Mutating an antibody Fv against an ArsR-type helix-turn-helix protein

The target is a bacterial HTH arsR-type domain-containing protein: MRAFDVLGDPVRRRILELLAEGERTSGAVTEVITAEFGISQPAVSQHLRVLRDTGFATVRAEGTRRLYAVDAAPLREVDAWLDRFRTR

The starting binder, with VH and VL each numbered sequentially: VH: EVQLVESGGGLVQPGGSLRLSCAASGFTFSDYAMHWVRQAPGKGLEWVARIDIILGITRYADSVKGRFTISADTSKNTAYLQMNSLRAEDTAVYYCARERDGYDDDGDFFDYWGQGTLVTVSS VL: DIQMTQSPSSLSASVGDRVTITCRASQDLGPSADAFLAWYQQKPGKAPKLLIYWASTLQSGVPSRFSGSGSGTDFTLTISSLQPEDFATYYCQQSYLGRYTFGQGTKVEIK

Structure prediction before any mutation:
């Protein structure tokens, strides 16, 4: 799945904004996203799974907690594409 | 009780097609991701495909990409594997498996498996 | 793709023995590699059964004689006192970045 496909979904963009503010558990992300979008908890979990599997988010264990954080590395594809238009 | 029942296996010639079904019961089907995993006779396990049922996102092993299609029908609580352009090396027992827990950090592993269905590809 | 190599490929043991099986990934499974490693047990003619996930967490209903450890590229499954029902083939499985690969299996046989 390419970076533009990942970012094309408003739920995933909002999750990335939350994670850019700081590390969060999946439960903390779910609480905000279910309230804002009215989608189910399993749906939020699947969006987080997409972000993790495509490298936009990393997960680390802290005891029994799993903390998600944003990883900007996949955004290089988007930057490279945008640079084609910025030379004007 | 969680149950997964595969069907549709059989003997098929190389280049042929076959569709496998995985009938699910005992859980909320749409909350989970489903997988196909195969095992050639006397060999180890090989992951084949995944579908996230809520988002409809699919992934495939490189060995089957372009030939196999995973899908699901939530009205029937059934996942499918459409296998086209079959080859001798596709001969295996095919298992469907449920990805553990659809709404927590517990994904990535298969907590329930069906009994398997045998696909034999030979002349 | 990430290759998972198990060692040994087979072993013979007696009831009561301590058994150790290793699994090595061809590359690091990320900053929390344990989050992406599971172990399965498979008996002849049966589907695999999940034993351990997150490298060390026992699945519900799995006896406490099973334990797992490891991180990075090296992982271990231990059976502290082998029982007659534990003679089976064991597989490790990684799931890093949505790619799923199994080790080739380790067959545990009665001596």
């Amino acid at each position: 799945m390419r970076a533009f496909d990942v970012l094309g979904d408003p739920v995933r963009r909002r999750i990335l904004e939350l994670l850019a503010e700081g590390e969060r558990t999946s439960g903390a992300v779910t609480e905000v996203i279910t309230a804002e979008f009215g989608i189910s908890q399993p749906a939020v979990s699947q969006h987080l799974r997409v972000l993790r599997d495509t490298g936009f988010a990393t997960v680390r264990a802290e005891g029994t907690r799993r903390l998600y954080a944003v990883d900007a590395a996949p955004l290089r594809e988007v930057d490279a594409w945008l640079d084609r238009f910025r030379t004007r | 009780e969680v149950q997964l029942v595969e069907s549709g296996g059989g003997l098929v010639q190389p280049g042929g097609s076959l569709r496998l079904s995985c009938a699910a019961s005992g859980f909320t089907f749409s909350d989970y991701a489903m997988h196909w995993v195969r095992q050639a006779p006397g060999k180890g396990l090989e992951w084949v495909a995944r579908i996230d049922i809520i988002l409809g996102i699919t992934r495939y092993a490189d060995s089957v990409k372009g030939r196999f299609t995973i899908s699901a029908d939530t009205s029937k609580n059934t996942a499918y594997l459409q296998m086209n352009s079959l080859r001798a090396e596709d001969t295996a027992v095919y298992y469907c498996a449920r990805e553990r827990d659809g709404y927590d950090d517990d994904g990535d592993f298969f907590d329930y498996w069906g009994q398997g269905t045998l696909v034999t590809v030979s002349s | 793709d990430i290759q998972m190599t198990q060692s040994p490929s087979s072993l013979s043991a007696s009831v009561g023995d301590r058994v150790t099986i290793t699994c090595r990934a061809s590359q690091d499974l990320g900053p929390s590699a344990d989050a992406f490693l599971a172990w399965y047990q498979q008996k002849p003619g049966k589907a695999p059964k999940l034993l351990i996930y997150w490298a060390s967490t026992l699945q519900s209903g799995v006896p406490s004689r099973f334990s797992g450890s490891g991180s990075g590229t090296d992982f271990t499954l231990t059976i502290s006192s082998l029982q007659p029902e534990d003679f089976a083939t064991y597989y490790c499985q990684q799931s890093y970045l949505g790619r799923y690969t199994f080790g080739q299996g380790t067959k545990v046989e009665i001596k």

All structures and binding effects here are computed predictions, not laboratory measurements.

Trial 1. Problem: VL Phe36, in CDR-L1, rests against target Arg52 and Val59. Does Phe36 to Leu make a better or a worse binder? Solution: A better one, by prediction, and it becomes the running best. Leucine only grazes target Arg52 and Arg66, while VH Asp106 gains a hydrogen bond to target Tyr68. The smaller side chain may let neighbouring loops settle differently.

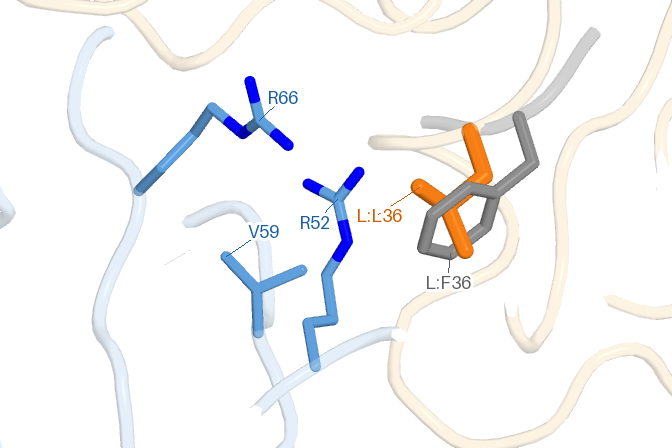
VL Phe36 to Leu, with the old side chain gray, the new one orange, and target Arg52, Val59 and Arg66 blue. Only one of the repeated predictions is pictured each time, with dashes for its possible hydrogen bonds; the description keeps to bonds found in a majority of the models.

Trial 2. Problem: VL Ala35, in CDR-L1, lightly brushes target Val59 and Arg66. How does Ala35 to Pro affect affinity? Solution: Predicted affinity falls sharply. Proline finds no lasting contact, and VH Asp106 stops packing against target Tyr68. Proline's restricted backbone probably distorts this loop.

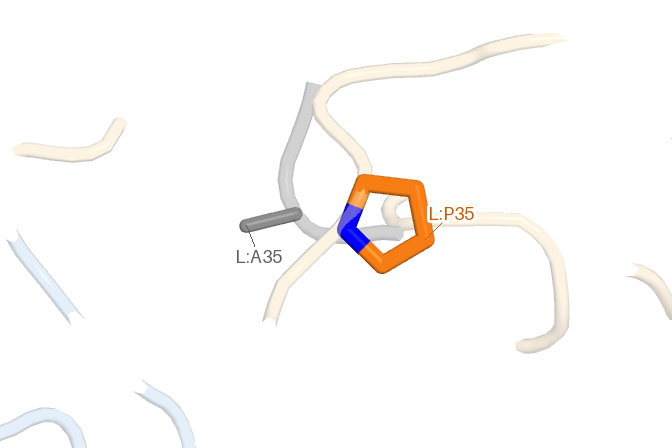
VL Ala35 to Pro, with the old binder laid onto the new pose.

Trial 3. Problem: VH Tyr103, in CDR-H3, lies against target Gln41 and Pro42. Say we mutate Tyr103 to Arg: gain, loss or no real change? Solution: No real change is predicted, and the running best stays. Arginine only skims target Ser26, suggesting that the ring's packing contributes little in this design.

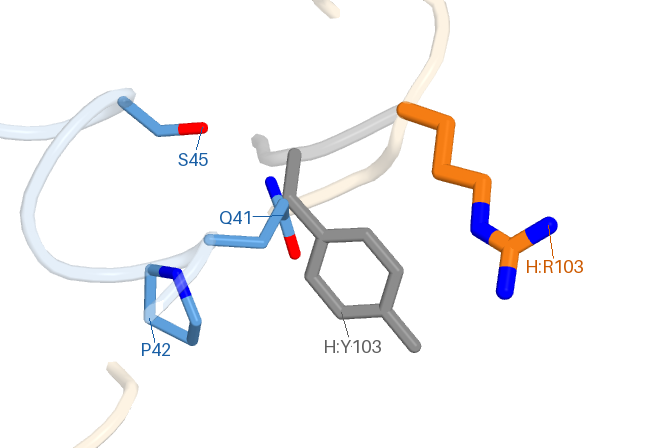
VH Tyr103 to Arg, with target Gln41, Pro42 and Ser45.

Trial 4. Problem: VH Asp108, in CDR-H3, forms salt bridges with target Arg49 and Arg52. Does Asp108 to Gly strengthen binding? Solution: No, modelled binding weakens. Glycine hardly reaches either arginine, and VL Ser32 loses a hydrogen bond to the backbone of target Val59. Glycine may loosen the loop while offering nothing in return for the bridges.

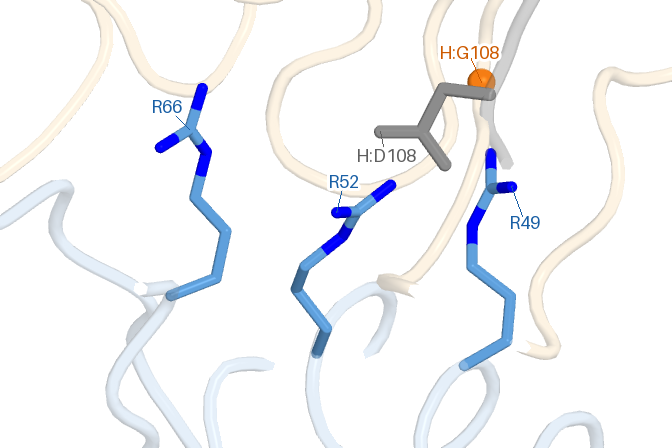
VH Asp108 to Gly, with target Arg49, Arg52 and Arg66.

Trial 5. Problem: VH Ile54, in CDR-H2, sits against target Pro42 and Ala43. Is the binder improved by Ile54 to Asn? Solution: It appears not; predicted binding worsens greatly. Asparagine keeps contact with target Ala43 but loses Pro42. A polar amide seems a poor match for this small nonpolar patch of helix.

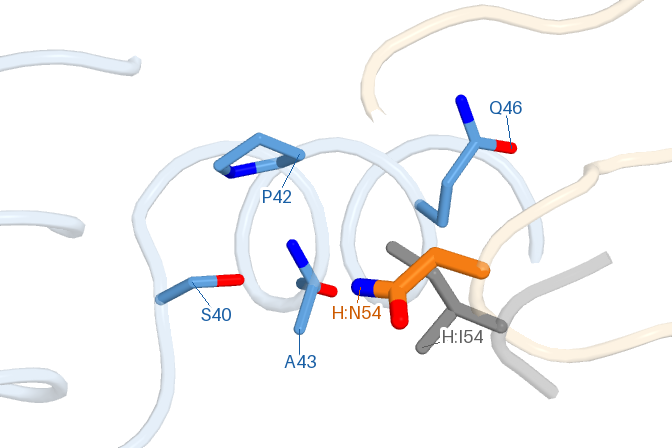
VH Ile54 to Asn, with target Ser40, Pro42, Ala43 and Gln46.

Trial 6. Problem: VH Tyr103 leans on target Gln41 and Pro42. Does Tyr103 to Thr compromise binding? Solution: No, computed binding is about the same, and tyrosine stays. Threonine makes no stable contact, while VH Asp108 gains a salt bridge to target Arg66. With two very different replacements tolerated, the position looks permissive at this stage.

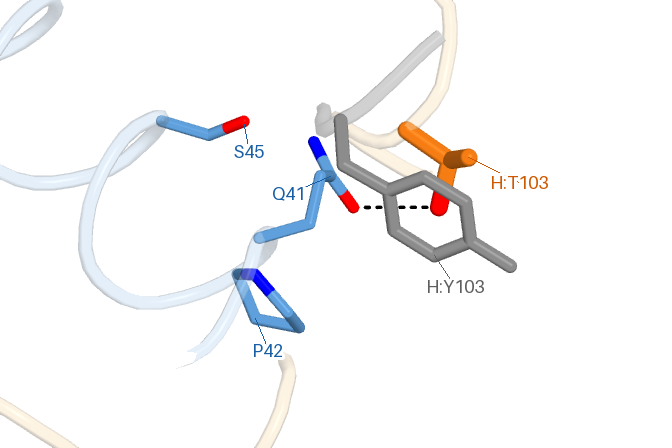
VH Tyr103 to Thr, with target Gln41, Pro42 and Ser45.

Trial 7. Problem: VH Leu55, in CDR-H2, nestles against target Gln46 and His47. Does Leu55 to Asp give a better or a worse binder? Solution: A far worse one, by prediction. The variant cannot be placed reliably on the target, so its contacts are unknown. Putting a charge where leucine packed is plausibly costly, since the carboxylate would have to shed water.

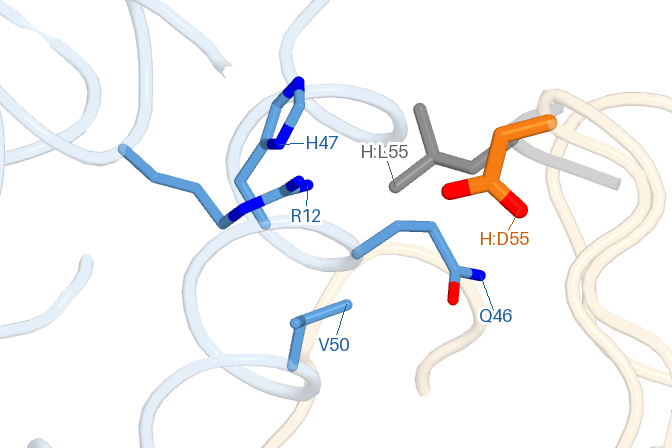
VH Leu55 to Asp, laid onto the earlier design's pose, with target Arg12, Gln46, His47 and Val50.

Trial 8. Problem: VL Tyr100, in CDR-L3, hydrogen-bonds to target Arg49. What does Tyr100 to Asp do to affinity? Solution: Predicted affinity drops steeply. Aspartate holds no steady contact, and VH Asp108 loses its salt bridge to target Arg52. Although its charge suits arginine, aspartate is probably too short to reach as tyrosine does.

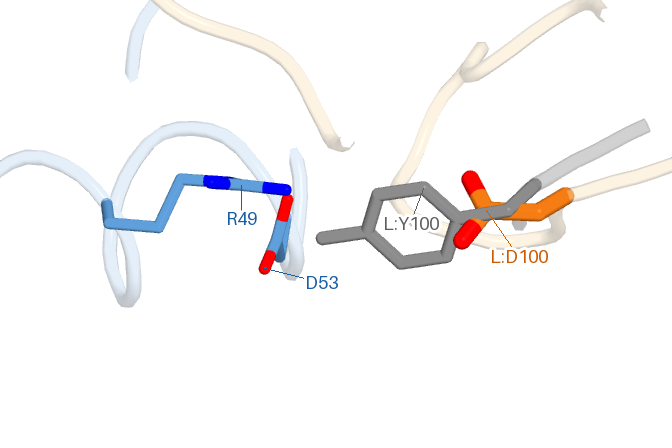
VL Tyr100 to Asp, with target Arg49 and Asp53.

Trial 9. Problem: VH Ile57, in CDR-H2, touches target Met1. Say we introduce Ile57 to Asp: gain, loss or no real change? Solution: A predicted loss. Aspartate finds no regular partner, and VH Arg50 stops packing against target Arg49. The methionine likely prefers a hydrophobic neighbour.

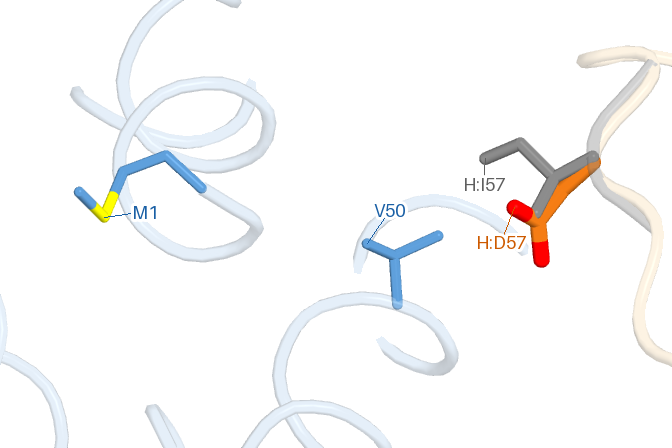
VH Ile57 to Asp, with target Met1 and Val50.

Trial 10. Problem: VH Arg50, in CDR-H2, hydrogen-bonds to target Gln46 and lies against target Arg49 despite their like charges. Does Arg50 to Asp strengthen binding? Solution: No, it is predicted to weaken. VH Asp50 and Asp52 both gain salt bridges to target Arg49, but VH Asp108 loses its own, and VL Gly98 loses its backbone hydrogen bond to target Asp53. Removing an apparent repulsion seems to disrupt the surrounding network.

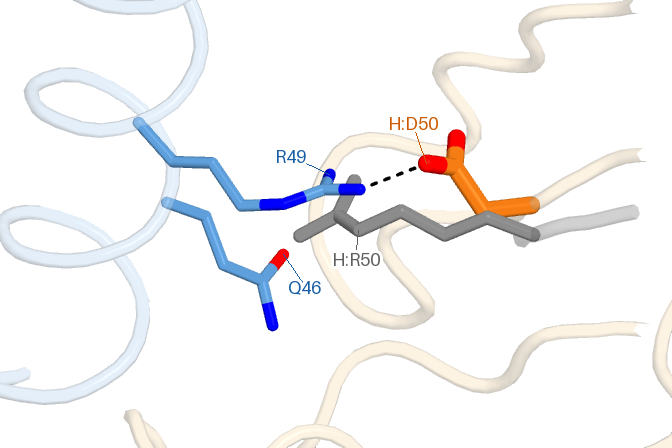
VH Arg50 to Asp, with target Gln46 and Arg49.

Trial 11. Problem: VH Ile54 covers target Pro42 and Ala43. Is the binder improved by Ile54 to Met? Solution: It appears not; modelled binding is much worse. Methionine retains only target Ala43, and hydrogen bonds elsewhere to target Gln46 and Tyr68 disappear. Since asparagine also loses target Pro42, isoleucine's branched shape probably matters beyond its hydrophobicity.

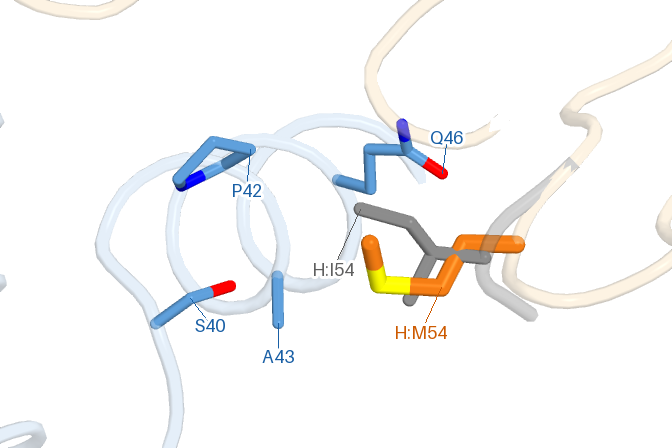
VH Ile54 to Met, with target Ser40, Pro42, Ala43 and Gln46.

Trial 12. Problem: VH Ala33, in CDR-H1, just reaches target Gln46. Does Ala33 to Thr compromise binding? Solution: It doesn't; predicted binding strengthens, and this becomes the running best. Threonine only brushes target Gln46 and Arg49. However, VH Arg50 now bridges to target Asp53, VH Asp52 bridges to target Arg49, and the VH Ile54 backbone hydrogen-bonds to target Gln46. The benefit may come from this rearrangement, even though VH Arg50 and VL Tyr100 each lose a hydrogen bond.

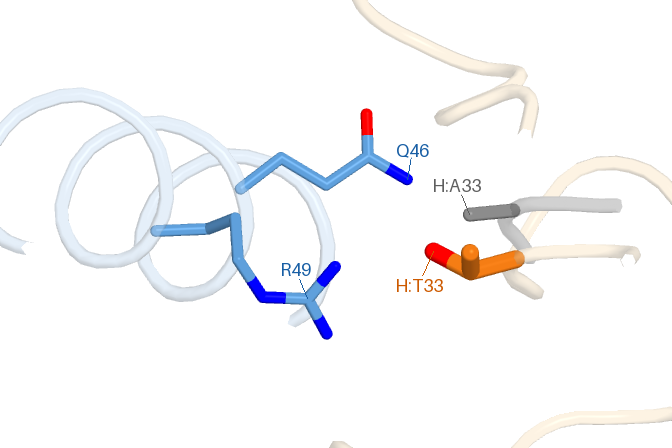
VH Ala33 to Thr, with target Gln46 and Arg49.

Trial 13. Problem: VH Ile57 still rests on target Met1. Does Ile57 to Arg make a better or a worse binder? Solution: A worse one, as modelled. Arginine lies against target Val50 instead, and VH Asp105 loses a backbone hydrogen bond to target Arg66. Either charge here forfeits the methionine contact, which suggests a preference for a nonpolar side chain.

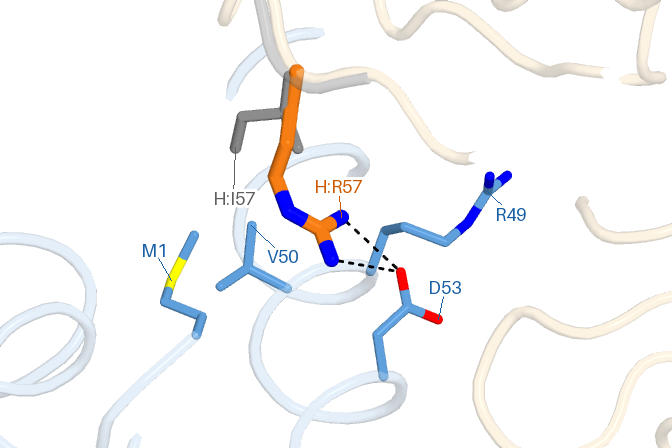
VH Ile57 to Arg, with target Met1, Arg49, Val50 and Asp53.

Trial 14. Problem: VH Asp108 pairs its charge with target Arg49 and Arg52. How does Asp108 to Pro affect affinity? Solution: Predicted affinity increases, giving a new running best. Proline gives up both bridges and scarcely meets target Arg52, but VH Thr33 now packs against and hydrogen-bonds to target Arg49, and VH Asp101 bonds to target Gln41. Unlike glycine, proline may hold CDR-H3 in a useful shape, although glycine was tried without VH Thr33.

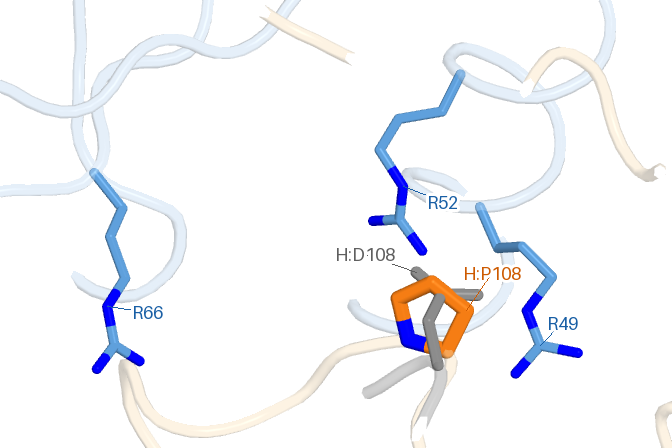
VH Asp108 to Pro, with target Arg49, Arg52 and Arg66.

Trial 15. Problem: VH Asp52, in CDR-H2, sits against target Arg49 in a salt bridge. Say we mutate Asp52 to Glu: gain, loss or no real change? Solution: A computed loss. Glutamate keeps the bridge and touches target Gln46, but approaches the like charge of target Asp53, while VH Asp104 and Asp105 lose bonds to target Arg66. The extra length probably brings repulsion and shifts the fit.

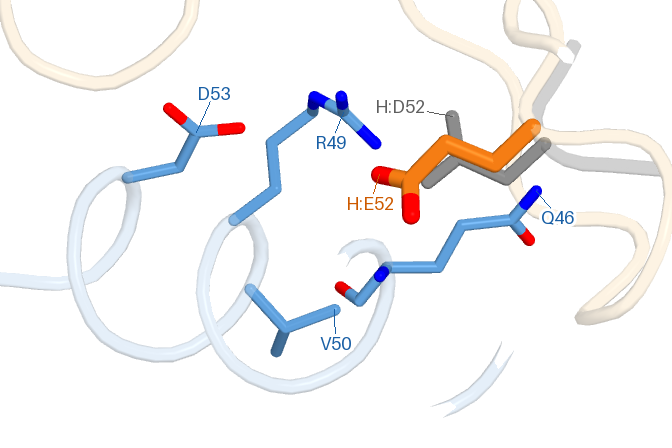
VH Asp52 to Glu, with target Gln46, Arg49, Val50 and Asp53.

Trial 16. Problem: VH Asp101, in CDR-H3, hydrogen-bonds to target Gln41 and Ser45. Does Asp101 to Asn strengthen binding? Solution: No, expected binding stays about the same, and aspartate is kept. Asparagine bonds only to target Gln41, while VL Tyr100 regains its bond to target Arg49. Charge seems unnecessary beside this position's neutral partners.

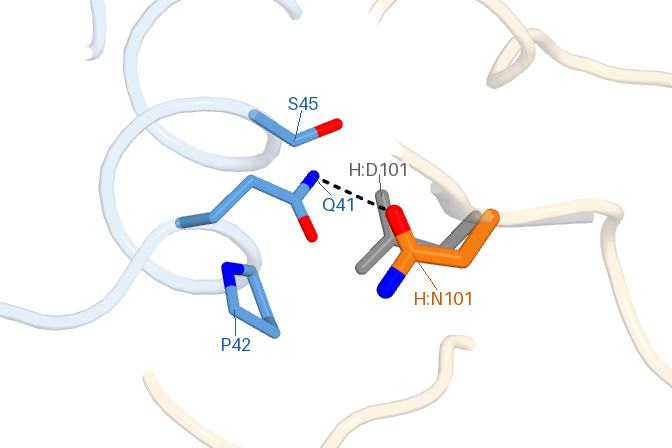
VH Asp101 to Asn, with target Gln41, Pro42 and Ser45.

Trial 17. Problem: VH Pro108 makes only glancing contact with target Arg52. Is the binder improved by Pro108 to Glu? Solution: It appears not; predicted binding worsens. Glutamate restores salt bridges to target Arg49 and Arg52, but VH Thr33 loses its packing and VH Asp101 loses its hydrogen bonds. Loop shape appears to outweigh charge pairing here.

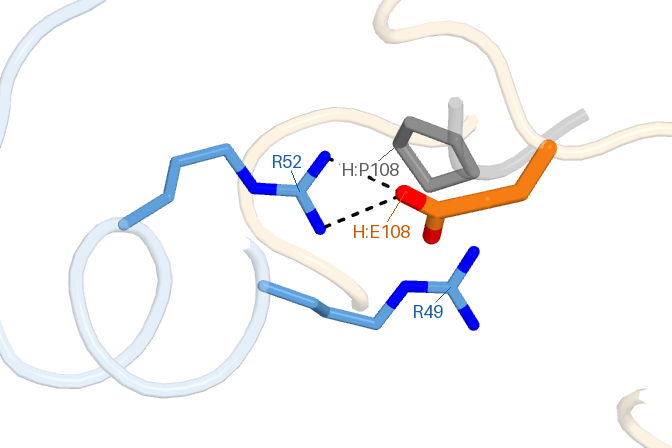
VH Pro108 to Glu, with target Arg49 and Arg52.

Trial 18. Problem: VH Thr33 touches and hydrogen-bonds to target Arg49. Does Thr33 to Gly compromise binding? Solution: No, modelled binding is intact, and the running best is unchanged. Glycine has no persistent contact, while VH Asp52 gains packing against target Gln46. The contacts do not explain why threonine helps earlier yet is dispensable now.

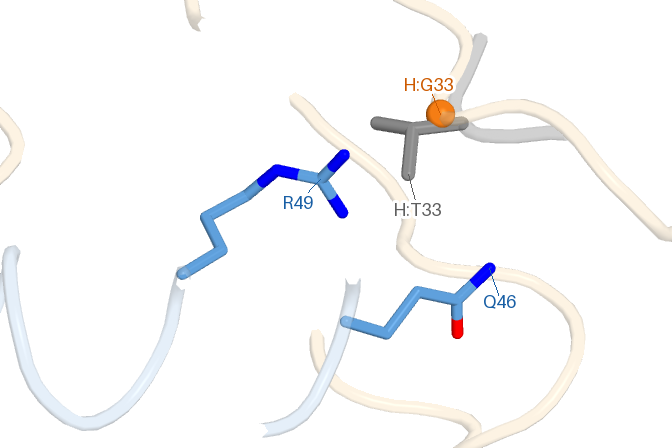
VH Thr33 to Gly, with target Gln46 and Arg49.

The overall best carries VL Phe36 to Leu, VH Ala33 to Thr and VH Asp108 to Pro. It has a confidently modelled interface and is predicted to bind far better than the starting design.

Its sequence: VH: EVQLVESGGGLVQPGGSLRLSCAASGFTFSDYTMHWVRQAPGKGLEWVARIDIILGITRYADSVKGRFTISADTSKNTAYLQMNSLRAEDTAVYYCARERDGYDDDGPFFDYWGQGTLVTVSS VL: DIQMTQSPSSLSASVGDRVTITCRASQDLGPSADALLAWYQQKPGKAPKLLIYWASTLQSGVPSRFSGSGSGTDFTLTISSLQPEDFATYYCQQSYLGRYTFGQGTKVEIK

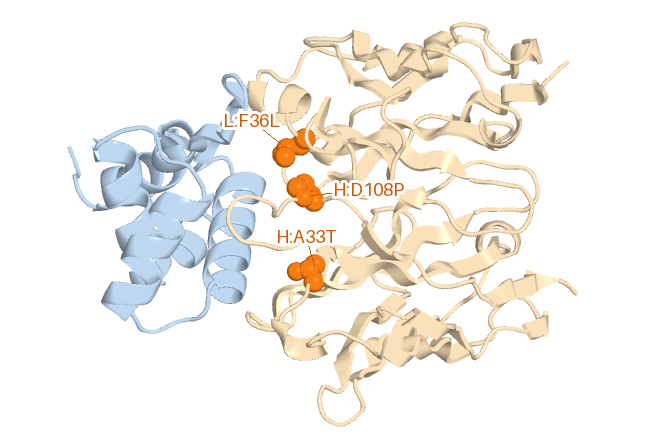
The whole final complex, with the target pale blue, the binder pale orange and the mutated side chains as orange spheres.

Against this target, the predictions favor nonpolar packing from CDR-H2: branched VH Ile54 on target Pro42 and Ala43, VH Leu55 on target Gln46 and His47, and VH Ile57 on target Met1. Beside it they favor a polar network, with short, acidic VH Asp52 joining VH Glu99 at target Arg49, and basic VH Arg50 and the VL Gly98 backbone engaging target Asp53. Tyrosine is preferred to aspartate at VL position 100, although its hydrogen bond comes and goes.

They also favor leucine over phenylalanine at VL position 36, beside target Val59, and rigid proline over an acid at VH position 108. Threonine beats alanine at VH position 33, though glycine later does about as well, and VH positions 101 and 103 tolerate the mutations tried. The predictions argue against charges on the nonpolar CDR-H2 contacts, reshaping VH Ile54, lengthening VH Asp52, reversing the charge of VH Arg50, proline at VL position 35 and glycine at VH position 108. An added salt bridge to the target's arginines does not by itself improve predicted binding.